# Tuning a minibinder against a LysR family regulator

The target is a LysR family transcriptional regulator from Actinomycetes, possibly just one domain of it. The site spans a helical surface and a neighbouring strand and loop, mixing small polar residues with positively charged ones.

Target sequence: MLWERTEVQTFLALAEELHFGRVAERLGLTTGRISQTIKKLERRIGAPLFERTSRQVSLTPLGRDLAADLAPLAQGMDEAVRRAVDPPACCGRDSSGRRPDSSSSRASKCSAGATPTAG

The binder has 82 residues and three helices, and at the outset it cannot be placed reliably on the target.

Starting design: PPPELEAKIDRWLERIDRRVRRAAARRGFDDDDEWALSTVAHDALWSFVERNPDVAEIDDAAIDREIERMVRRALAELEALQ

Folding the sequences together gives this model.
């Protein structure tokens, strides 16, 4: 029901670049794919997010508000995943010299026998 | 860009828009598909301008052939996405 990650990425990139060709180059996609992705999103919302004149692309007021809301949320999701993979010093020291053997299949394990309590 | 090149680009974009409207009408495209077709074709023109430092010297027949190619490629790209 909500947007897929690639759709959010495409929308935010276009909101930043306001240029289909640069977004296509940046994301490794064609401009046709970018354009179709944007139109699908607009159809789901029921209103346009971008307007295009003969010379330039701009955000509608709805598109501007949506980009302002979504950008920090997308960054927050990326940051949360990054913290899970490479945690900051939230538990003080990292005692893993764990040990022993890291298991790469699950790279991050907080060792210390310390399974921290939730929270 | 120089003012004379800007005026040429404006005329070229108008030619693209006419071809896009004709192609969209023949295919029964709705406003969303016509918008997408126009977007792809406009981007192709701007890419052409960037790649060709001598673009201000291009004659009308040559640019008209390039515009026809741009619209035809944009149609093919959108139809492949269906």
């Amino acid at each position: 029901m909500l947007w897929e990650r690639t759709e959010v990425q495409t929308f935010l990139a276009l909101a930043e670049e306001l240029h289909f060709g640069r977004v296509a180059e940046r994301l490794g996609l064609t401009t046709g794919r970018i354009s179709q992705t944007i139109k699908k999103l607009e159809r789901r919302i029921g209103a346009p997010l971008f307007e295009r004149t003969s010379r330039q692309v701009s955000l509608t007021p709805l598109g501007r508000d949506l980009a302002a809301d979504l950008a920090p949320l997308a960054q927050g999701m990326d940051e949360a995943v990054r913290r899970a993979v490479d945690p900051p010093a939230c538990c003080g020291r990292d005692s893993s010299g764990r040990r022993p053997d890291s298991s790469s299949s699950r790279a991050s394990k907080c060792s210390a026998g310390a399974t921290p309590t939730a929270g | 860009p120089p003012p004379e090149l800007e005026a040429k680009i404006d005329r070229w974009l108008e030619r693209i828009d006419r071809r896009v409207r004709r192609a969209a009408a023949r295919r029964g495209f709705d406003d969303d598909d016509e918008w997408a077709l126009s977007t792809v074709a406009h981007d192709a023109l701007w890419s052409f301008v960037e790649r060709n430092p001598d673009v201000a010297e291009i004659d009308d027949a040559a640019i008209d052939r390039e515009i026809e190619r741009m619209v035809r490629r944009a149609l093919a790209e959108l139809e492949a996405l269906q």

Every structure and every change in binding here is computed, not measured.

## Round 1: Val40Leu

Problem: Binder Val40, in helix 2, has no established contacts. How does Val40Leu bind compared with the starting design, our current lead?

Solution: It is predicted to bind more weakly. Leucine lengthens the greasy side chain, but the placement stays uncertain, so no contact explains the drop.

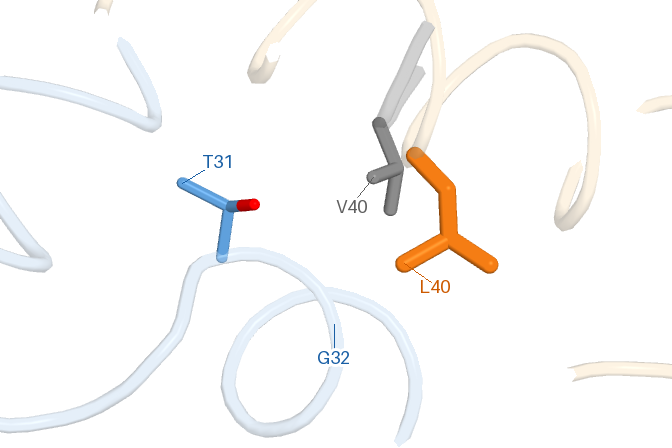
Val40Leu near target Thr31 and Gly32, with the old side chain gray, the new one orange and target residues blue. Throughout, dashed lines are the polar contacts of just the one model drawn; the text goes by what most predictions agree on, which may be fewer bonds.

## Round 2: Glu77Tyr

Problem: Binder Glu77 sits in helix 3, its partners unknown. What happens to binding with Glu77Tyr?

Solution: Predicted binding deteriorates. Trading a carboxylate for an aromatic ring yields no dependable model of the complex.

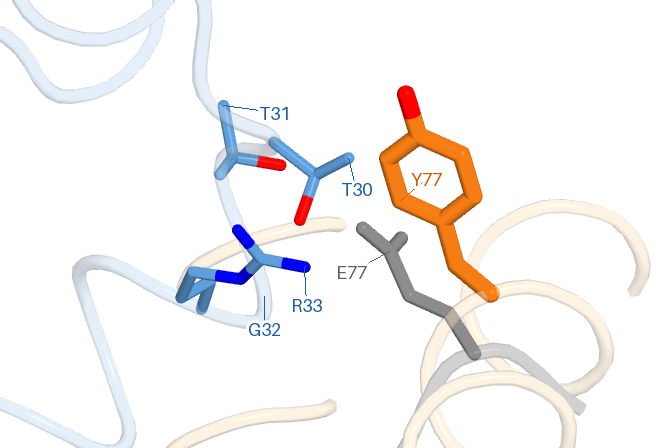
Glu77Tyr beside target Thr30, Thr31, Gly32 and Arg33.

## Round 3: Trp35Val/Leu81Glu

Problem: Neither binder Trp35 (helix 2) nor Leu81 (helix 3) has known contacts yet. Can I order Trp35Val/Leu81Glu without losing binding?

Solution: No, binding is expected to drop. Both mutations remove hydrophobic surface, but with the docking unresolved, neither can be singled out.

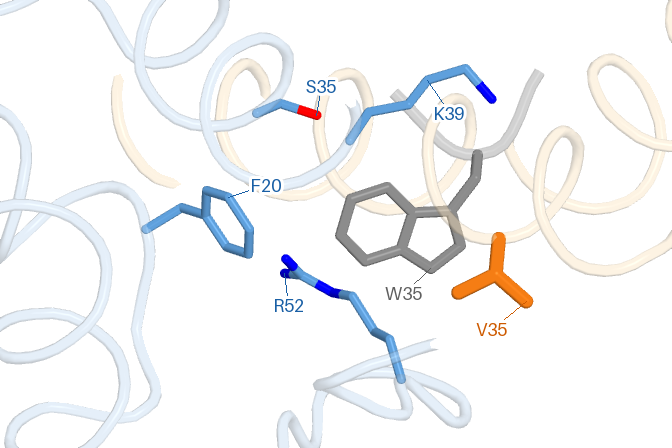
Trp35Val with target Phe20, Ser35, Lys39 and Arg52.

## Round 4: Ala36Asp/Asp43Glu

Problem: Binder Ala36 and Asp43 lie in helix 2, without assigned partners. How does Ala36Asp/Asp43Glu alter recognition of the target?

Solution: Predicted recognition is about unchanged. Adding one acid and lengthening another leaves the placement uncertain, and the lead stays.

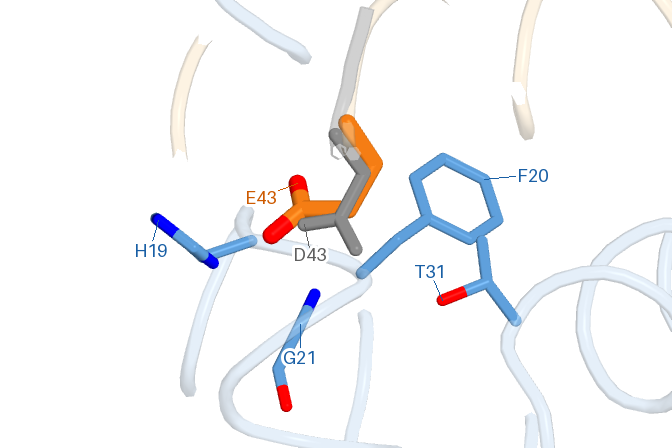
Asp43Glu near target His19, Phe20, Gly21 and Thr31.

## Round 5: Leu78Ala

Problem: Binder Leu78, in helix 3, also lacks defined contacts. How does Leu78Ala compare with the current lead?

Solution: Modelled binding is weaker. The smaller side chain may cost packing within the binder or against the target, but the model is too uncertain to say.

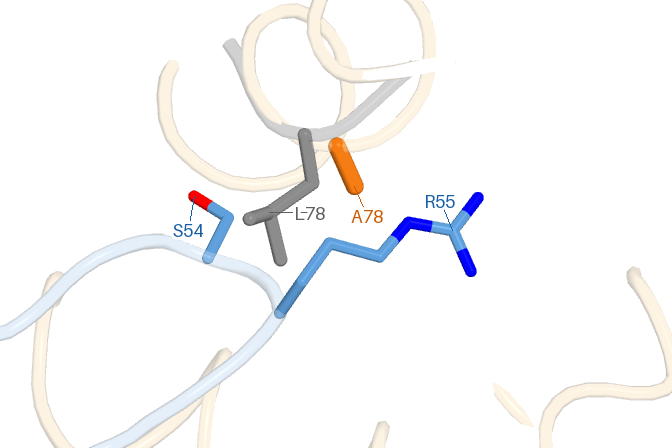
Leu78Ala near target Ser54 and Arg55, with the old binder laid onto the new pose.

## Round 6: Asp30Tyr

Problem: Binder Asp30 lies in the loop before helix 2, with no known partner. What happens to binding with Asp30Tyr?

Solution: Predicted binding stays roughly level. The ring brings no settled binding mode, and the starting design remains the lead.

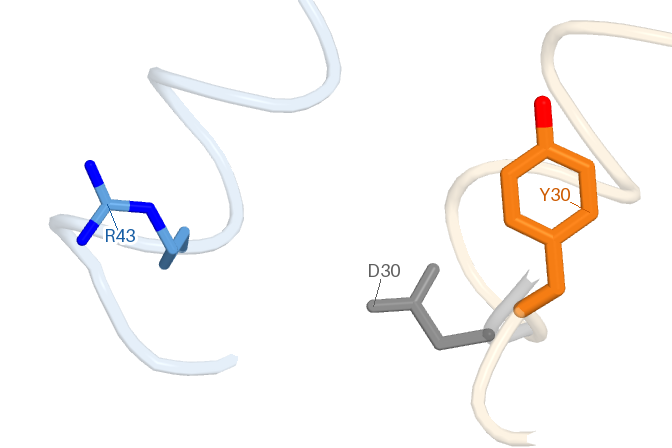
Asp30Tyr next to target Arg43.

## Round 7: Ala36Ser

Problem: Binder Ala36 offers only a methyl group and has no established contact. Can I order Ala36Ser without losing binding?

Solution: Yes, binding is predicted to improve, and this becomes the current lead. The complex now has a well-defined arrangement, with binder Ser36 hydrogen-bonded to target Ser35. A hydroxyl probably suits this spot because it adds a polar partner with little bulk.

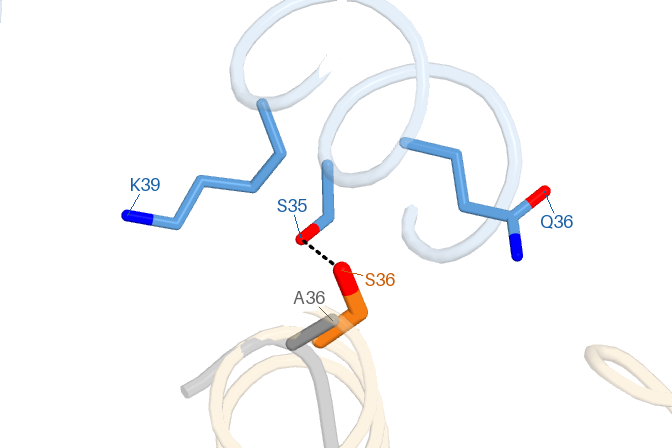
Ala36Ser among target Ser35, Gln36 and Lys39.

## Round 8: Asp32Ser/Asp33Gly/Val40Tyr

Problem: In binder helix 2, Asp32 rests against target Lys39 and forms salt bridges with it and Arg43. Binder Asp33 grazes target Gln36, and binder Val40 leans on target Thr31. How does Asp32Ser/Asp33Gly/Val40Tyr alter recognition?

Solution: Predicted recognition worsens sharply, and the defined placement is lost. Serine cannot form salt bridges, glycine tends to loosen helices, and tyrosine may crowd target Thr31. Any of these could contribute.

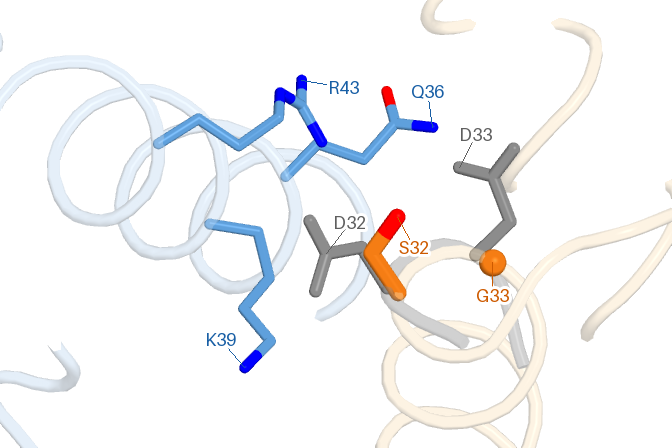
Asp32Ser/Asp33Gly near target Gln36, Lys39 and Arg43, with the variant laid onto the earlier design's pose.

## Round 9: Asp32Ala/Asp43Asn

Problem: Binder Asp32 pairs with target Lys39 and Arg43, while binder Asp43 hydrogen-bonds to the backbone of target Gly21. How does Asp32Ala/Asp43Asn compare with the current lead?

Solution: It is predicted to bind more weakly. Binder Asn43 keeps the backbone bond and adds contact with target Thr31. Binder Ala32 still touches target Lys39, but the salt bridges vanish, and binder Trp35 slips off target Arg52. Losing negative charge against a basic surface is a plausible cause, though neither mutation is tested alone.

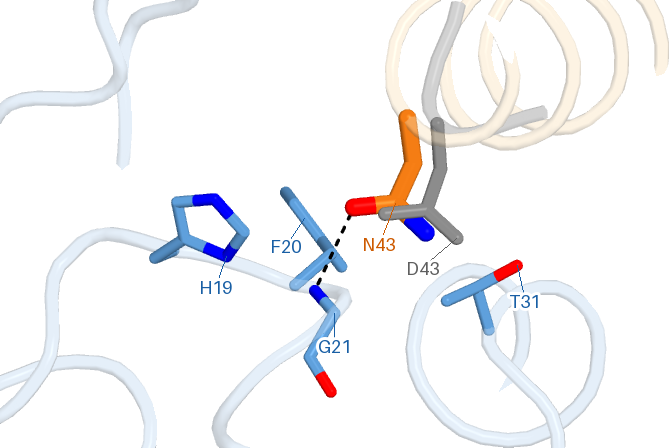
Asp43Asn with target His19, Phe20, Gly21 and Thr31.

## Round 10: His42Arg/Leu81Ala

Problem: Binder His42, in helix 2, hydrogen-bonds to target Arg52 and sits against Ser54. Binder Leu81 covers target Gly32, Arg33 and Gln36. What happens with His42Arg/Leu81Ala?

Solution: Predicted binding deteriorates. Binder Arg42 keeps touching target Ser54 and bonds to its backbone, but gives up Arg52. Binder Ala81 merely brushes target Gln36. Positive charge near the target's arginines, reduced packing, or both may be responsible.

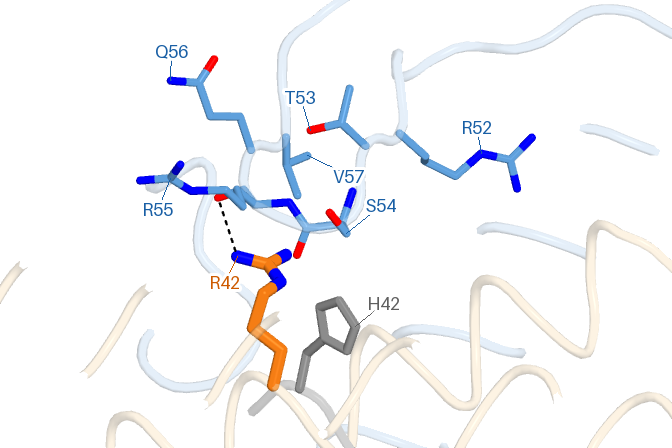
His42Arg beside the target stretch from Arg52 to Val57.

## Round 11: Trp35Tyr

Problem: Binder Trp35 lies against target Phe20, Ser35, Lys39 and Arg52. Can I order Trp35Tyr without losing binding?

Solution: Yes, predicted binding holds about steady, though the lead keeps tryptophan. Tyrosine retains target Lys39 and Arg52 while giving up Phe20 and Ser35, suggesting that an aromatic ring against those long basic side chains does much of the work.

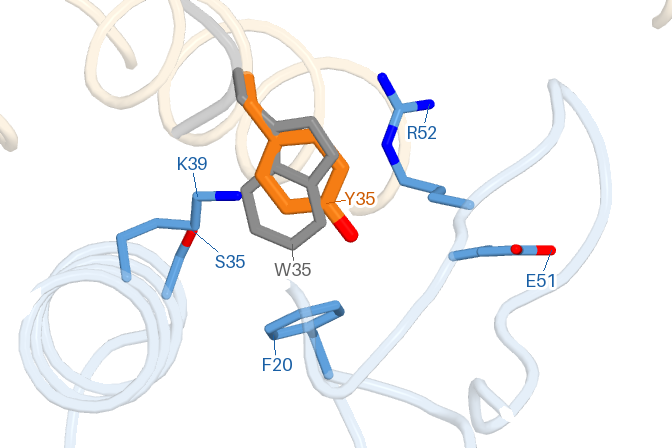
Trp35Tyr among target Phe20, Ser35, Lys39, Glu51 and Arg52.

## Round 12: Glu6Asp/Ala7Arg

Problem: In binder helix 1, Glu6 forms a salt bridge with target Arg55, and Ala7 makes no lasting target contact. How does Glu6Asp/Ala7Arg alter recognition?

Solution: Predicted recognition improves, and both mutations join the lead. Binder Asp6 keeps the salt bridge and adds a hydrogen bond to target Arg55 through its own backbone, while binder Arg7 stays clear of the target. The shorter acid may draw the arginine closer, but an indirect effect of Arg7 is also possible.

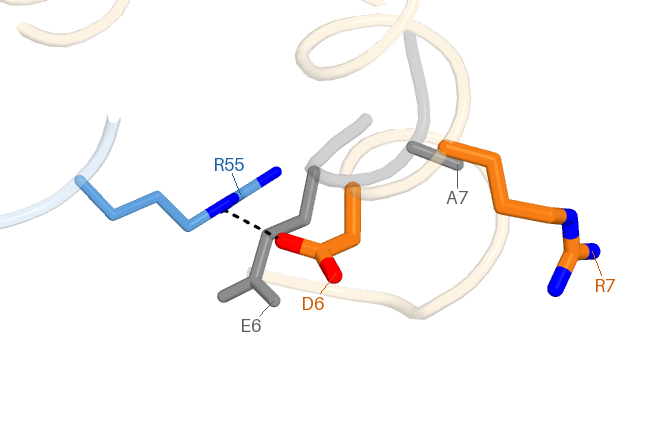
Glu6Asp/Ala7Arg near target Arg55.

## Round 13: Pro1Met/Thr39Ile/His42Phe

Problem: Binder Pro1, at the chain's tip, has no steady partner. In helix 2, binder Thr39 touches target Phe20, Ser35 and Arg52, hydrogen-bonding to the last. Binder His42 bonds to target Arg52 and touches Ser54. How does Pro1Met/Thr39Ile/His42Phe compare with the current lead?

Solution: Modelled binding is weaker. Binder Ile39 retains only target Phe20, and neither Met1 nor Phe42 engages the target steadily. Binder Leu13 gains contact with target Arg55, but binder Trp46 loses it, and binder Val40 leaves target Thr31. Removing both hydrogen bonds to target Arg52 at once may unsettle this region.

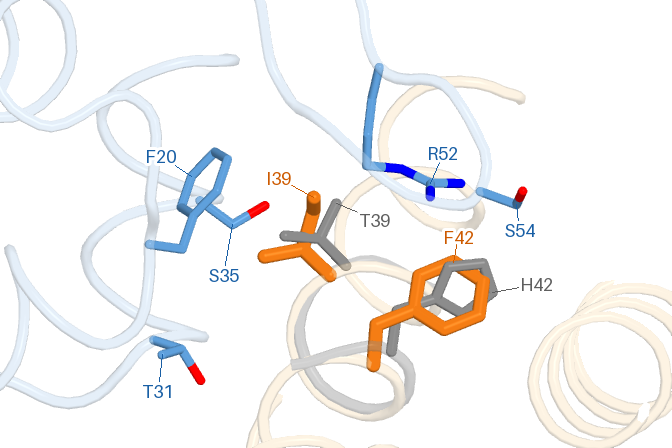
Thr39Ile/His42Phe with target Phe20, Thr31, Ser35, Arg52 and Ser54.

## Round 14: Asp10Glu/Leu78Glu

Problem: Binder Asp10, in helix 1, forms a salt bridge with target Arg55, and binder Leu78 rests on target Gly32 and Gln36. What happens with Asp10Glu/Leu78Glu?

Solution: Predicted binding falls steeply, and the binder can no longer be placed reliably. Asp10Glu preserves charge, whereas Leu78Glu puts an acid into a packing position. The latter is the likelier cause, given the earlier loss with Leu78Ala, but this pair cannot prove it.

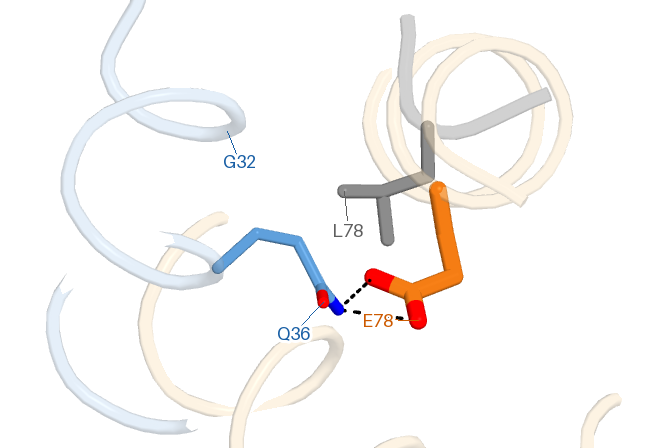
Leu78Glu against target Gly32 and Gln36.

## Round 15: Glu77Leu

Problem: Binder Glu77 nestles against target Thr30 and Gly32, hydrogen-bonding to the threonine and to the glycine's backbone. Can I order Glu77Leu without losing binding?

Solution: No, a large drop is predicted, and the docking becomes uncertain. Glu77 probably caps the start of a target helix, where exposed backbone amides welcome a negative charge. Neither leucine nor the tyrosine of round 2 supplies one.

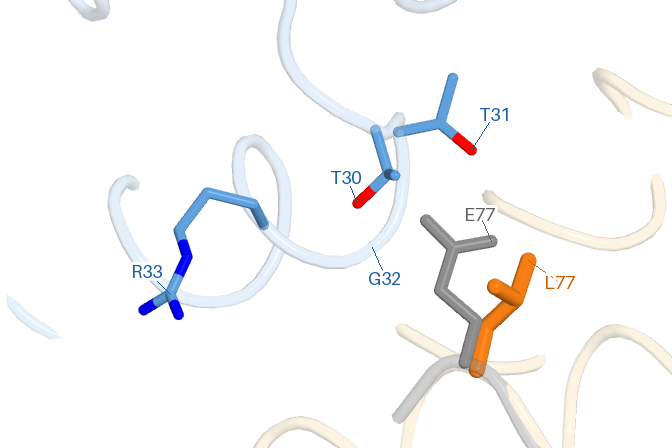
Glu77Leu beside target Thr30, Thr31, Gly32 and Arg33.

## Round 16: Leu81Phe

Problem: Binder Leu81 spreads over target Gly32, Arg33 and Gln36. How does Leu81Phe alter recognition?

Solution: Predicted recognition worsens greatly. The ring touches only target Arg33, binder Glu77 loses its bond to target Thr30, and binder Trp35 loses contact with target Ser35. The rigid, larger side chain seems to fit poorly enough to disturb other contacts.

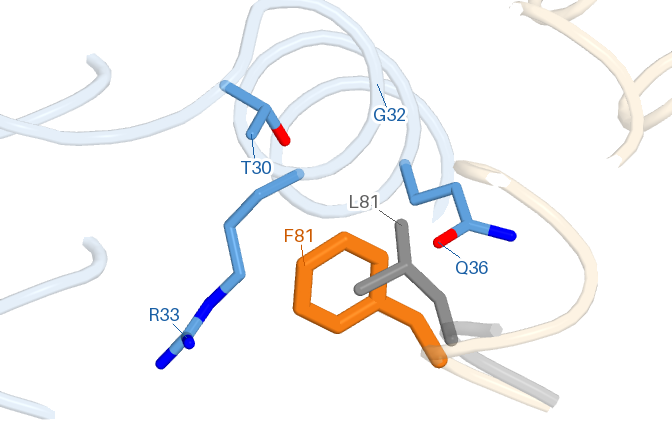
Leu81Phe with target Thr30, Gly32, Arg33 and Gln36.

## Round 17: Asp33Leu/Val55Ala/Asp60Glu

Problem: Binder Asp33 only skims target Gln36, while binder Val55 (in a loop) and Asp60 (helix 3) have no steady target contacts. How does Asp33Leu/Val55Ala/Asp60Glu compare with the current lead?

Solution: It is predicted to bind much more tightly, and all three mutations carry forward. Binder Leu33 still only skims target Gln36, and Ala55 and Glu60 remain out of contact, but binder Ser36 gains a hydrogen bond to target Gln36. These contacts hardly explain so large a gain. A steadier binder fold might, though no single mutation can be credited.

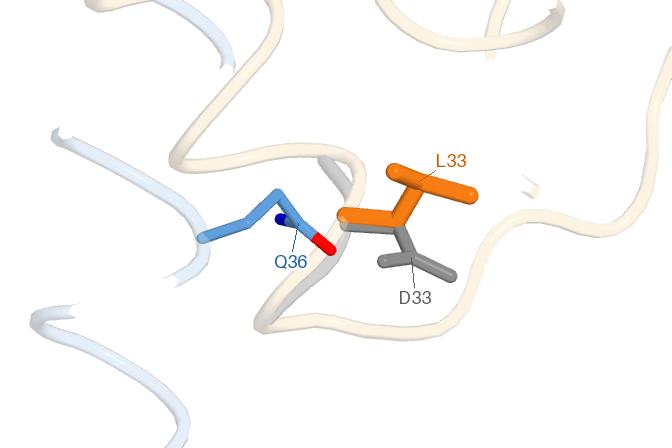
Asp33Leu near target Gln36.

## Round 18: His42Phe

Problem: Binder His42 still hydrogen-bonds to target Arg52 and touches Ser54. What happens with His42Phe alone?

Solution: Predicted binding improves, giving a new lead. Binder Phe42 lies against target Arg52 and Ser54, and the backbone of binder Trp35 gains a hydrogen bond to that arginine. Aromatic faces pair well with arginine, which may outweigh the lost histidine bond. The same mutation was part of the round 13 loss, perhaps because binder Thr39 was replaced too, although the lead has also changed since.

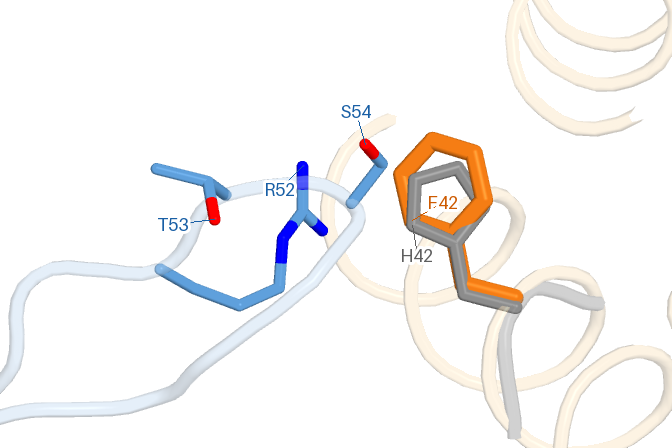
His42Phe beside target Arg52, Thr53 and Ser54.

## Round 19: Leu81Phe

Problem: In the current lead, binder Leu81 contacts target Gly32 and Arg33. Can I order Leu81Phe on this background without losing binding?

Solution: No, binding is expected to drop, so leucine stays. The ring reaches target Arg33 and Gln36 but leaves Gly32, and binder Glu77 again loses its bond to target Thr30. The repeat suggests that extra bulk here disrupts the neighbouring polar contact.

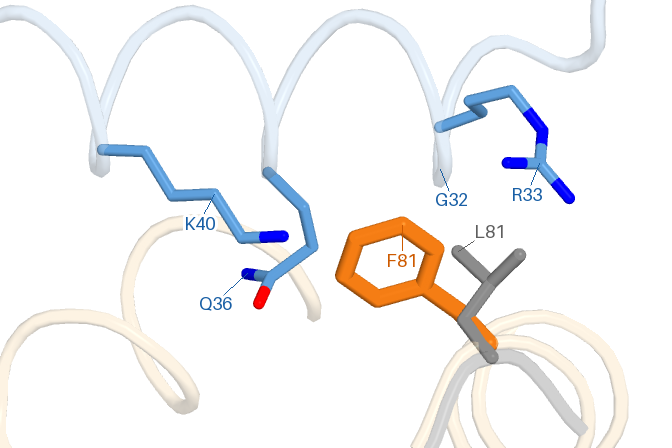
Leu81Phe among target Gly32, Arg33, Gln36 and Lys40.

## What this target wants

The best design is the round 18 lead, carrying Glu6Asp/Ala7Arg/Asp33Leu/Ala36Ser/His42Phe/Val55Ala/Asp60Glu. It is predicted to bind far better than the start, with a confidently modelled interface.

Final design: PPPELDRKIDRWLERIDRRVRRAAARRGFDDDLEWSLSTVAFDALWSFVERNPDAAEIDEAAIDREIERMVRRALAELEALQ

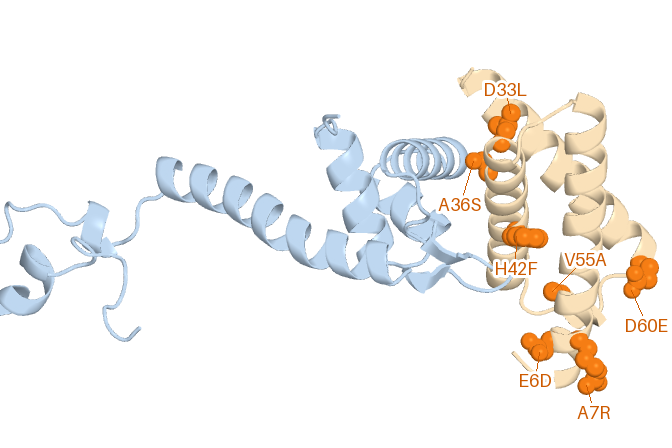
The final complex, with the target pale blue, the binder pale orange and side chains that differ from the start as orange spheres.

The predictions favor acids facing the target's basic residues: binder Asp6 and Asp10 meet target Arg55, binder Asp32 meets target Lys39 and Arg43, and binder Asp30 also reaches Arg43.

Along binder helix 2, they favor aromatic rings interspersed with small polar groups. Binder Trp35 (tyrosine does about as well) and Phe42 lie against target Arg52, while binder Ser38 and Thr39 hydrogen-bond to it. Binder Trp46 rests on target Arg55, binder Ser36 bonds to target Ser35 and Gln36, and binder Asp43 bonds to the backbone of target Gly21.

In binder helix 3, they favor Glu77 at target Thr30 and Gly32, with leucines at binder positions 78 and 81 covering the adjoining helix surface.

The clearest things to avoid in the binder are leucine or tyrosine at 77, alanine at 78, phenylalanine at 81 and leucine at 40. Evidence from combined mutations also argues, less firmly, against neutralizing Asp32, replacing Thr39 with isoleucine, putting arginine at 42, or placing an acid at 78 or 81.